The target is an integrating conjugative element protein of the PFL_4669 family, from Xenorhabdus.

Target sequence: MSDIGEKTAPPPRLRAGVLKSSLNIELHTYYAIRLWEGRRREEMTNPRKFSDILGMPQVIKRAGTISADSAADNPYADVWLVKLEQTLDAASANLQQSITTLQDTLTSLPEHVTLSSVSSVEPLNIGVYSHSPLGYRCVWLLVGYDQLAMKTFQAFHYGLISRSERDASLHNGSHAIRQVWRP

Starting minibinder sequence: SRRRRAFPRAWRRRVREIARQVLREAARNGDDDDDDGDDLIMAFLMALAKQNPELFQALIAQYGDDAFYYLLQ

Predicted structure:
Amino acid sequence: MSDIGEKTAPPPRLRAGVLKSSLNIELHTYYAIRLWEGRRREEMTNPRKFSDILGMPQVIKRAGTISADSAADNPYADVWLVKLEQTLDAASANLQQSITTLQDTLTSLPEHVTLSSVSSVEPLNIGVYSHSPLGYRCVWLLVGYDQLAMKTFQAFHYGLISRSERDASLHNGSHAIRQVWRP
Amino acid sequence: SRRRRAFPRAWRRRVREIARQVLREAARNGDDDDDDGDDLIMAFLMALAKQNPELFQALIAQYGDDAFYYLLQ
């Protein structure tokens, strides 16, 4: 019987010295939760194409891998880093503009109007960890989209924007994020 | 033979410049649909081979197997 010697070094489940993230977020809207979860690959006949939309955990992992490999002088990682940075910059700018426009709409109300928060679902509580700043930038982008969606529904609920304007706001934001999430 | 050599800083900068070119051209042509990473890497390699054949050969010689690694992650 020699099983005892085979268990002298337990496998590490978590690295010592790796700090658990204290970042916890709440996602309130179905639209943001869908982007967090991503979409499963549809049955496609072209195995060289990846048409699925990655979920946020996968995006965070890719951002970390790309960042580390670019620092280690991998030129393909440099290509992906350029894409990730450019799409993040574009999406962040787009989202900020949309949020500003809706905030202006929501604050131009008559004196006696008090708007309550709009919540359609129980918030999803998520602990987030990223090895890279770019991973956290992706998280902030999604949190910002959740905020945009809440403002959009609030404005629509109170008749400040039309159904078409609501749908355009939600689509514009999700489209910008999908450009970042695309592999 | 055990480790890859770092590319000159100028070559790394050129890689990034060509990647930016490829992304700008894709956006101008209206290719912002469901394109995936295969299209980016192939367009990058084609542009690199055309614009800097010496760098292209060095990339393939040293990192040739890595081209699709990130698509499998």

All structures and binding outcomes described here are computed predictions, not measurements.

## Step 1: L40F and I60M

The starting design serves as the first reference. Its Leu40, in helix 2, packs against target Val79, Trp80 and Lys83, while its Ile60, in helix 3, grazes target Tyr76. With L40F and I60M, the binder is predicted to bind more tightly and becomes the reference. Both positions keep their partners, although binder Tyr63 and Asp66 lose contact with target Asn74. The larger aromatic ring may cover the hydrophobic patch more fully, but neither change is tested alone.

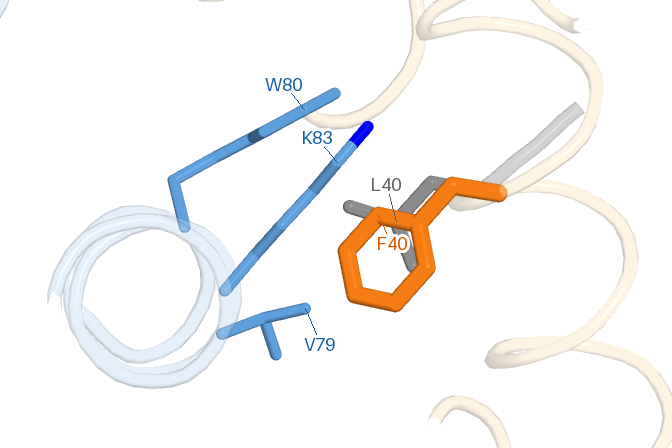
L40F beside target Val79, Trp80 and Lys83, with the old side chain gray, the new one orange and target residues blue. Each close-up shows one of several predicted models, with close polar atoms joined by dashes; the text goes by what most predictions agree on, which may be fewer bonds.

## Step 2: V15L and F68M

Binder Val15, in helix 1, lightly touches target Pro75, Asp78 and Val79; Phe68, in helix 4, has no stable partner. Together, V15L and F68M are predicted to be advantageous, and both are kept. Neither new side chain engages the target firmly, so direct contacts do not explain the gain. Elsewhere, binder Asp66 recovers its hydrogen bond to target Asn74, while binder Arg16 loses its salt bridge to target Asp78.

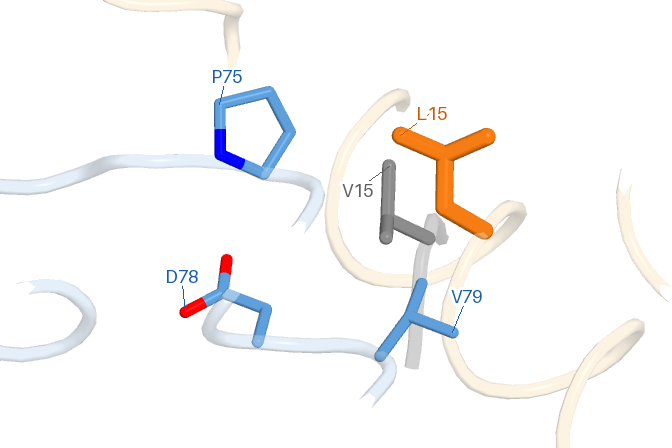
V15L with target Pro75, Asp78 and Val79.

## Step 3: R20F, L59I and Y70S

Binder Arg20, in helix 1, brushes target Val82 and Gln86, and Leu59, in helix 3, rests on target Pro75 and Tyr76. Tyr70, in helix 4, hydrogen-bonds to target Asp69 and packs against target Tyr76, Ala77 and Trp80. Combining R20F, L59I and Y70S is predicted to be severely damaging, and the reference stands. No reliable binding arrangement emerges. Losing the ring of binder Tyr70 is a plausible cause, though the other changes may contribute.

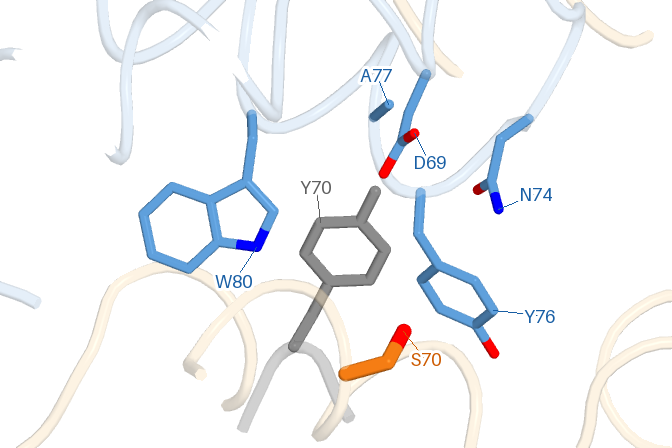
Y70S laid onto the earlier design's pose, with target Asp69, Tyr76, Ala77 and Trp80.

## Step 4: A19L and Y70F

A19L enlarges a helix 1 residue lying against target Val79 and Val82, and Y70F removes the hydroxyl from the tyrosine that bonds to target Asp69. This variant is predicted to bind far more weakly and is discarded. Its placement on the target is uncertain. Leucine may crowd a space suited to alanine, the hydrogen bond may matter, or both.

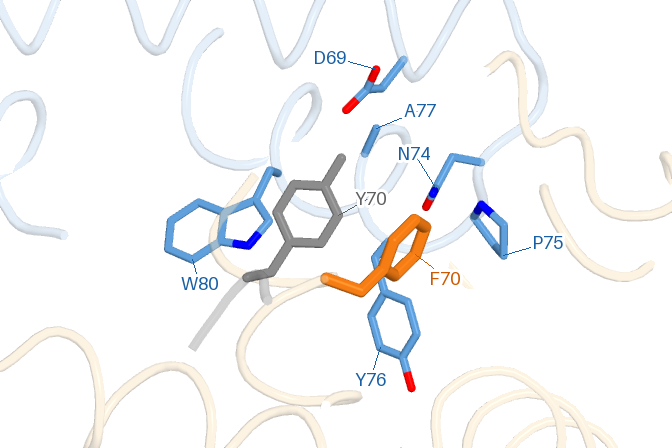
Y70F superimposed on the earlier design's pose, near target Asp69, Tyr76 and Trp80.

## Step 5: D66R and A67L

In helix 4, binder Asp66 and Ala67 both contact target Tyr76, and the aspartate also hydrogen-bonds to target Asn74. D66R with A67L is predicted to weaken binding, so neither is retained. Binder Leu67 still meets the tyrosine, but Arg66 finds no lasting partner, and binder Ala19 leaves target Val79. The cost may come from the lost aspartate contacts or from the added bulk next door.

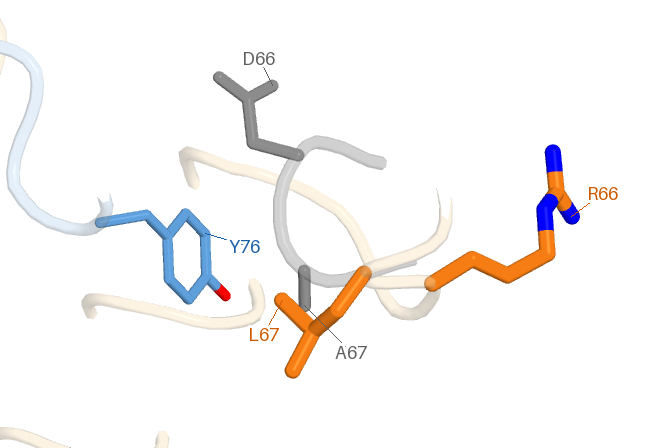
D66R and A67L beside target Tyr76, with the old binder laid onto the new pose.

## Step 6: L71V

Binder Leu71, in helix 4, makes no consistent contact with the target. L71V alone is predicted to strengthen binding and enters the reference. The valine packs against target Trp80 and Pro183, and neighboring binder Tyr70 gains packing with target Ile66 and Asp69, although some contacts elsewhere lapse. A shorter side chain may let this helix settle closer to the surface.

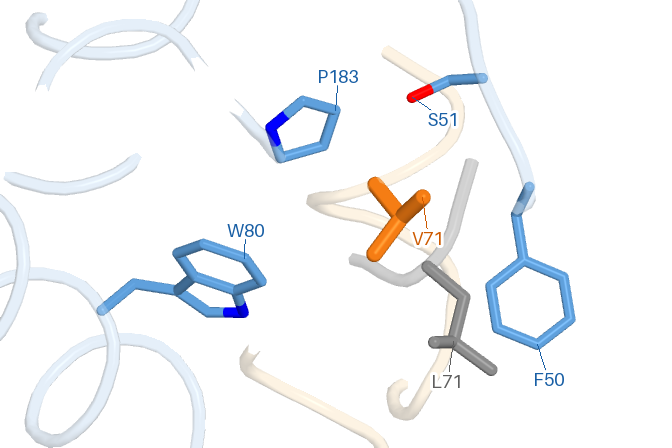
L71V near target Trp80 and Pro183, with the old binder laid onto the new pose.

## Step 7: R24I and L59K

R24I replaces a helix 1 arginine with no regular target partner, while L59K puts a charge where leucine covers target Pro75 and Tyr76. The pair is far inferior by the score and is dropped. The complex cannot be modeled with confidence. Burying lysine against these largely nonpolar rings is probably costly, though an effect of R24I cannot be excluded.

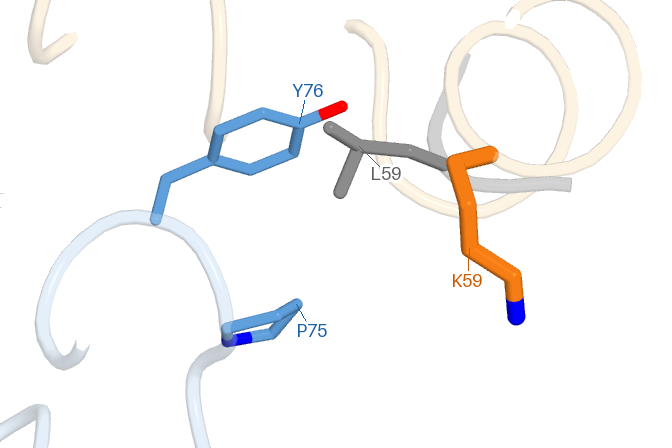
L59K with target Pro75 and Tyr76.

## Step 8: R12K, R20Y and Y63M

Binder Arg12, in helix 1, forms salt bridges with target Asp73 and Asp78, and binder Arg20 skims target Val82 and Gln86. Tyr63, in helix 3, lies across target Asn74, Pro75 and Tyr76. R12K, R20Y and Y63M are jointly predicted to be damaging, leaving the reference unchanged. Of those partners, the lysine keeps only Asp73 and the methionine only Tyr76, whereas the new tyrosine packs more fully against Val82 and Gln86. The losses plausibly outweigh that gain, since arginine can span acidic groups more readily than lysine.

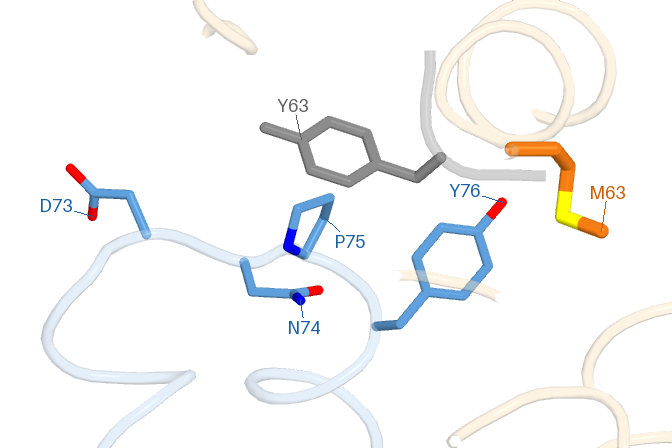
Y63M with target Asp73, Asn74, Pro75 and Tyr76.

## Step 9: R20A

R20A trims the binder arginine at the fringe of target Val82 and Gln86. The change is predicted to be tolerated, with no clear benefit, and is not adopted. Alanine remains in marginal contact with the same residues, and binder Ala19 regains target Val79. The long, charged side chain therefore seems dispensable.

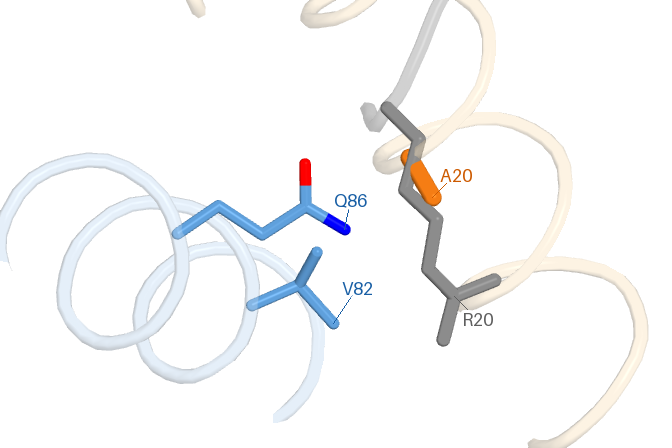
R20A with target Val82 and Gln86.

## Step 10: D35L

Binder Asp35, in the acidic loop before helix 2, makes only glancing contact with target Arg182. The D35L variant is predicted to bind more tightly and becomes the reference. Leucine merely brushes target Lys83, but the backbone hydrogen bond between binder Gly37 and target Pro183 returns. The benefit may thus arise from altered loop shape or charge more than from leucine packing.

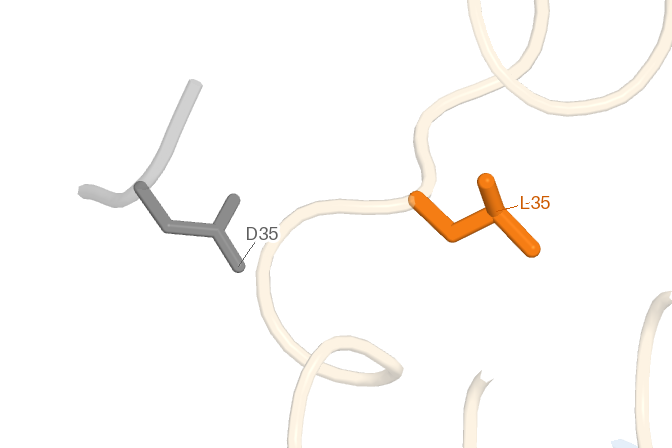
D35L with the old binder laid onto the new pose and no target residue close enough to draw.

## Step 11: R16Y and L35R

Binder Arg16, in helix 1, packs against target Val82, and loop residue Leu35 sits at the edge of target Lys83. R16Y with L35R is predicted to weaken binding greatly and is rejected. The tyrosine contacts target Asp78 and Val82, while the new arginine grazes target Lys49 and Ser51. Binder Arg12 loses its hydrogen bond to target Ser70 and its packing against target Asp73, and binder Gly37 releases target Pro183. Either disturbed region could underlie the decline.

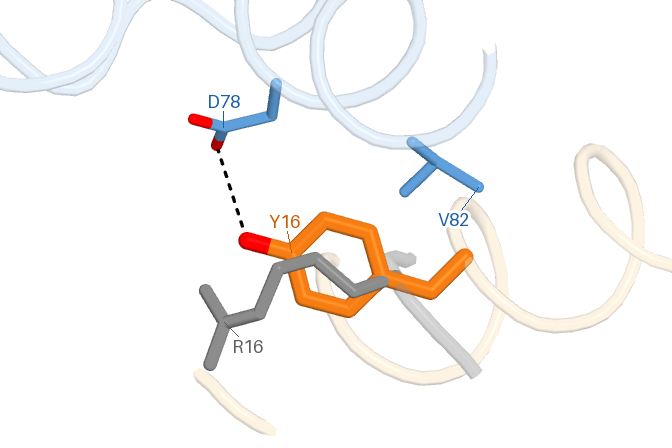
R16Y with target Asp78 and Val82.

## Step 12: G37N, I41A and D65A

In helix 2, binder Gly37 shares a backbone hydrogen bond with target Pro183, and Ile41 contacts target Tyr76. Asp65, in helix 4, has no persistent partner. The design carrying G37N, I41A and D65A is superior by the score and takes over as the reference.

The binder shifts on the target. Its Asn37 packs against target Trp80 and hydrogen-bonds to target Lys83 and the Pro183 backbone; its Ala41 also meets that tryptophan, and its Ala65 grazes target Tyr76. Binder Gly64 gains a backbone hydrogen bond to target Tyr76, and binder Met68 engages both aromatic residues, while contacts with target Asn74 disappear. The smaller residue at position 41 may permit a new seating that asparagine secures, but the contributions cannot be separated.

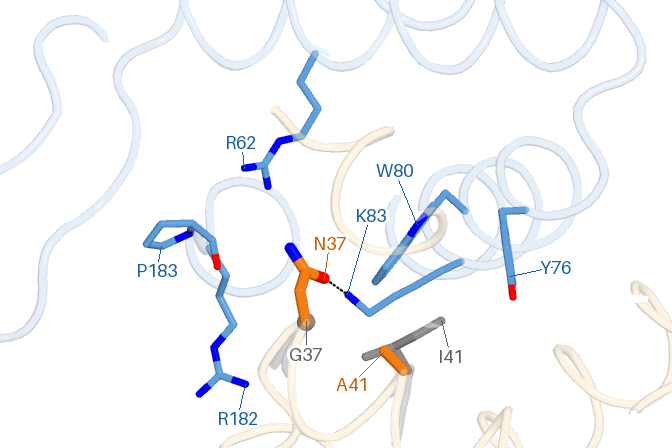
G37N and I41A with target Tyr76, Trp80, Lys83 and Pro183.

## Step 13: D34G, L45W and K50R

Binder loop residue Asp34 lightly contacts target Arg182. In helix 2, Leu45 just reaches target Tyr76, and Lys50 has no stable partner. D34G, L45W and K50R are predicted to leave binding about the same and are not carried forward. The glycine backbone hydrogen-bonds to target Gln179 and Arg182, and the tryptophan packs against target Tyr76. Greater loop flexibility might offset these added contacts.

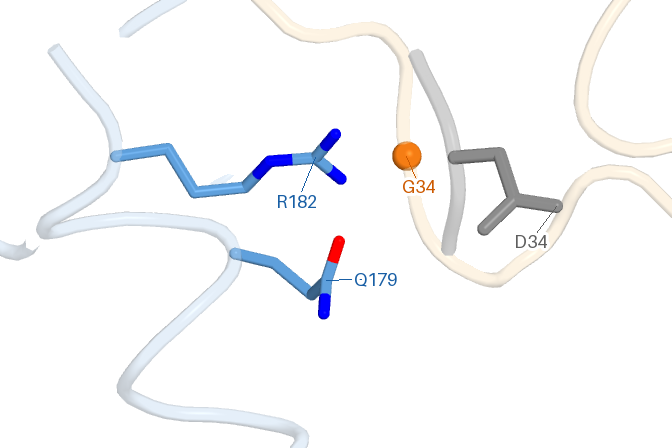
D34G beside target Gln179 and Arg182, with the old binder laid onto the new pose.

## Step 14: L45W and N52D

L45W again enlarges the leucine bordering target Tyr76, now alongside N52D at a binder loop position without lasting target contact. The pair is predicted to be tolerated but offers no advantage, so the reference holds. Binder Trp45 packs against the tyrosine, while binder Ala41 loses target Trp80. Extra bulk here may simply trade one contact for another.

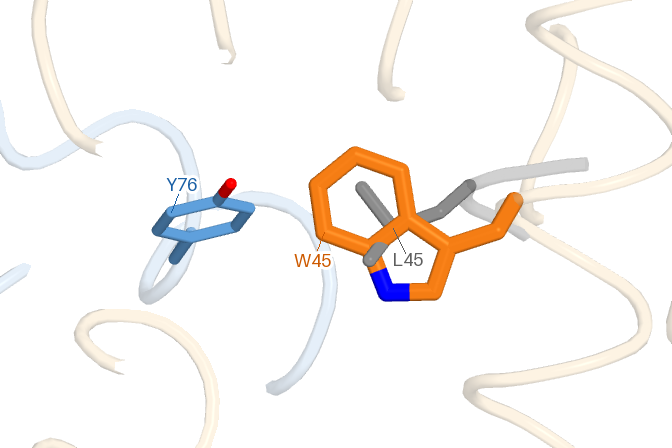
L45W with target Tyr76.

## Step 15: L59A

L59A shortens the helix 3 leucine that covers target Pro75 and Tyr76. The variant is predicted to bind more weakly and is set aside. Alanine loses the proline and scarcely reaches the tyrosine. This isolated change suggests that leucine's hydrophobic reach matters, consistent with steps 3 and 7, although isoleucine and lysine appear there only alongside other changes.

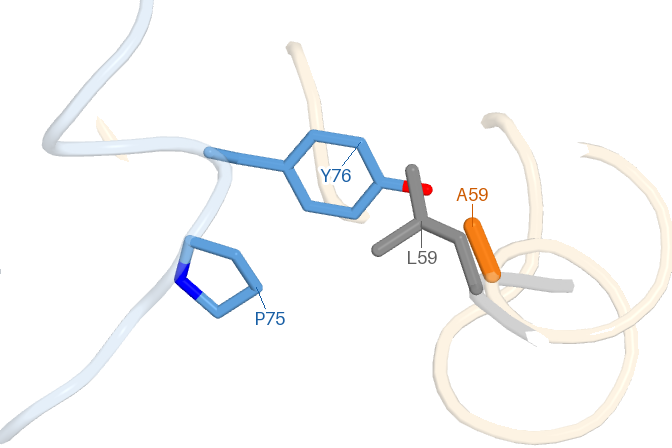
L59A with target Pro75 and Tyr76.

## Step 16: A43S

Binder Ala43, in helix 2, has no sustained contact with the target. A43S is predicted to be neutral and is not kept. Serine likewise finds no partner, which probably explains why its hydroxyl matters little.

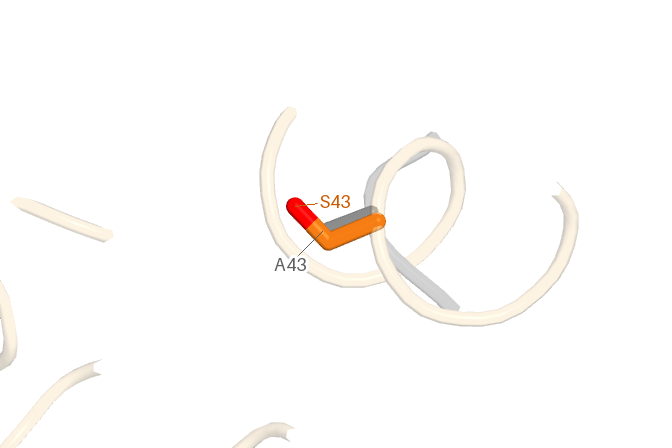
A43S, with no target residue near enough to be shown.

## The resulting design

The best design is the reference from step 12, which carries V15L, D35L, G37N, L40F, I41A, I60M, D65A, F68M and L71V. It is predicted to bind far more tightly than the starting design, and its interface is modeled with confidence.

Final sequence: SRRRRAFPRAWRRRLREIARQVLREAARNGDDDDLDNDDFAMAFLMALAKQNPELFQALMAQYGADAMYYVLQ

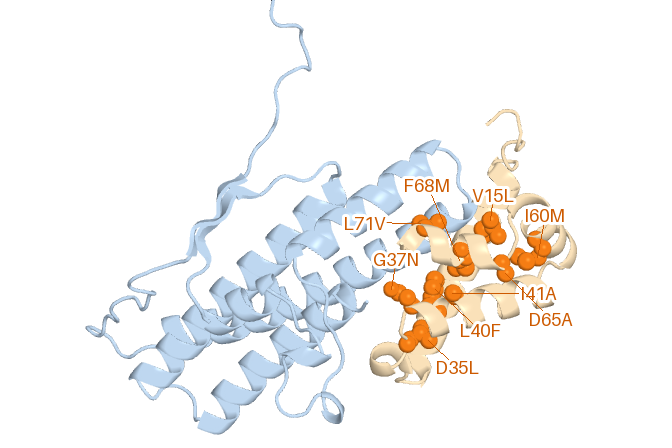
The whole final complex, with the target pale blue, the binder pale orange and side chains that differ from the start as orange spheres.

The predictions favor a binder that covers target Pro75, Tyr76, Val79, Trp80 and Val82 with well-fitted nonpolar side chains. Binder Phe7, Leu59 and Tyr63 gather at the proline end of this patch, while binder Leu23, Phe40, Phe44, Met68, Val71 and Leu72 cover the valines and tryptophan. Single changes support leucine over alanine at binder position 59, valine over leucine at 71, and leucine over aspartate at loop position 35. Size appears to matter in both directions, as the favored design has alanine at contact positions 19, 41 and 67.

Around this patch, the models favor polar partners: binder Arg12 and Arg16 for the acidic site formed by target Asp73 and Asp78, and binder Asn37 for target Lys83 and the Pro183 backbone. They disfavor trimming binder Leu59 to alanine. Less certainly, because the evidence comes from combined changes, they disfavor charging that position, enlarging binder Ala19 or Ala67, or replacing binder Arg12, Arg16 or Tyr63. The same caution applies to binder Asp66 and Tyr70, though their contacts belong to the arrangement before the shift. Added contacts at binder positions 34 and 45 bring no predicted gain in the combinations tried.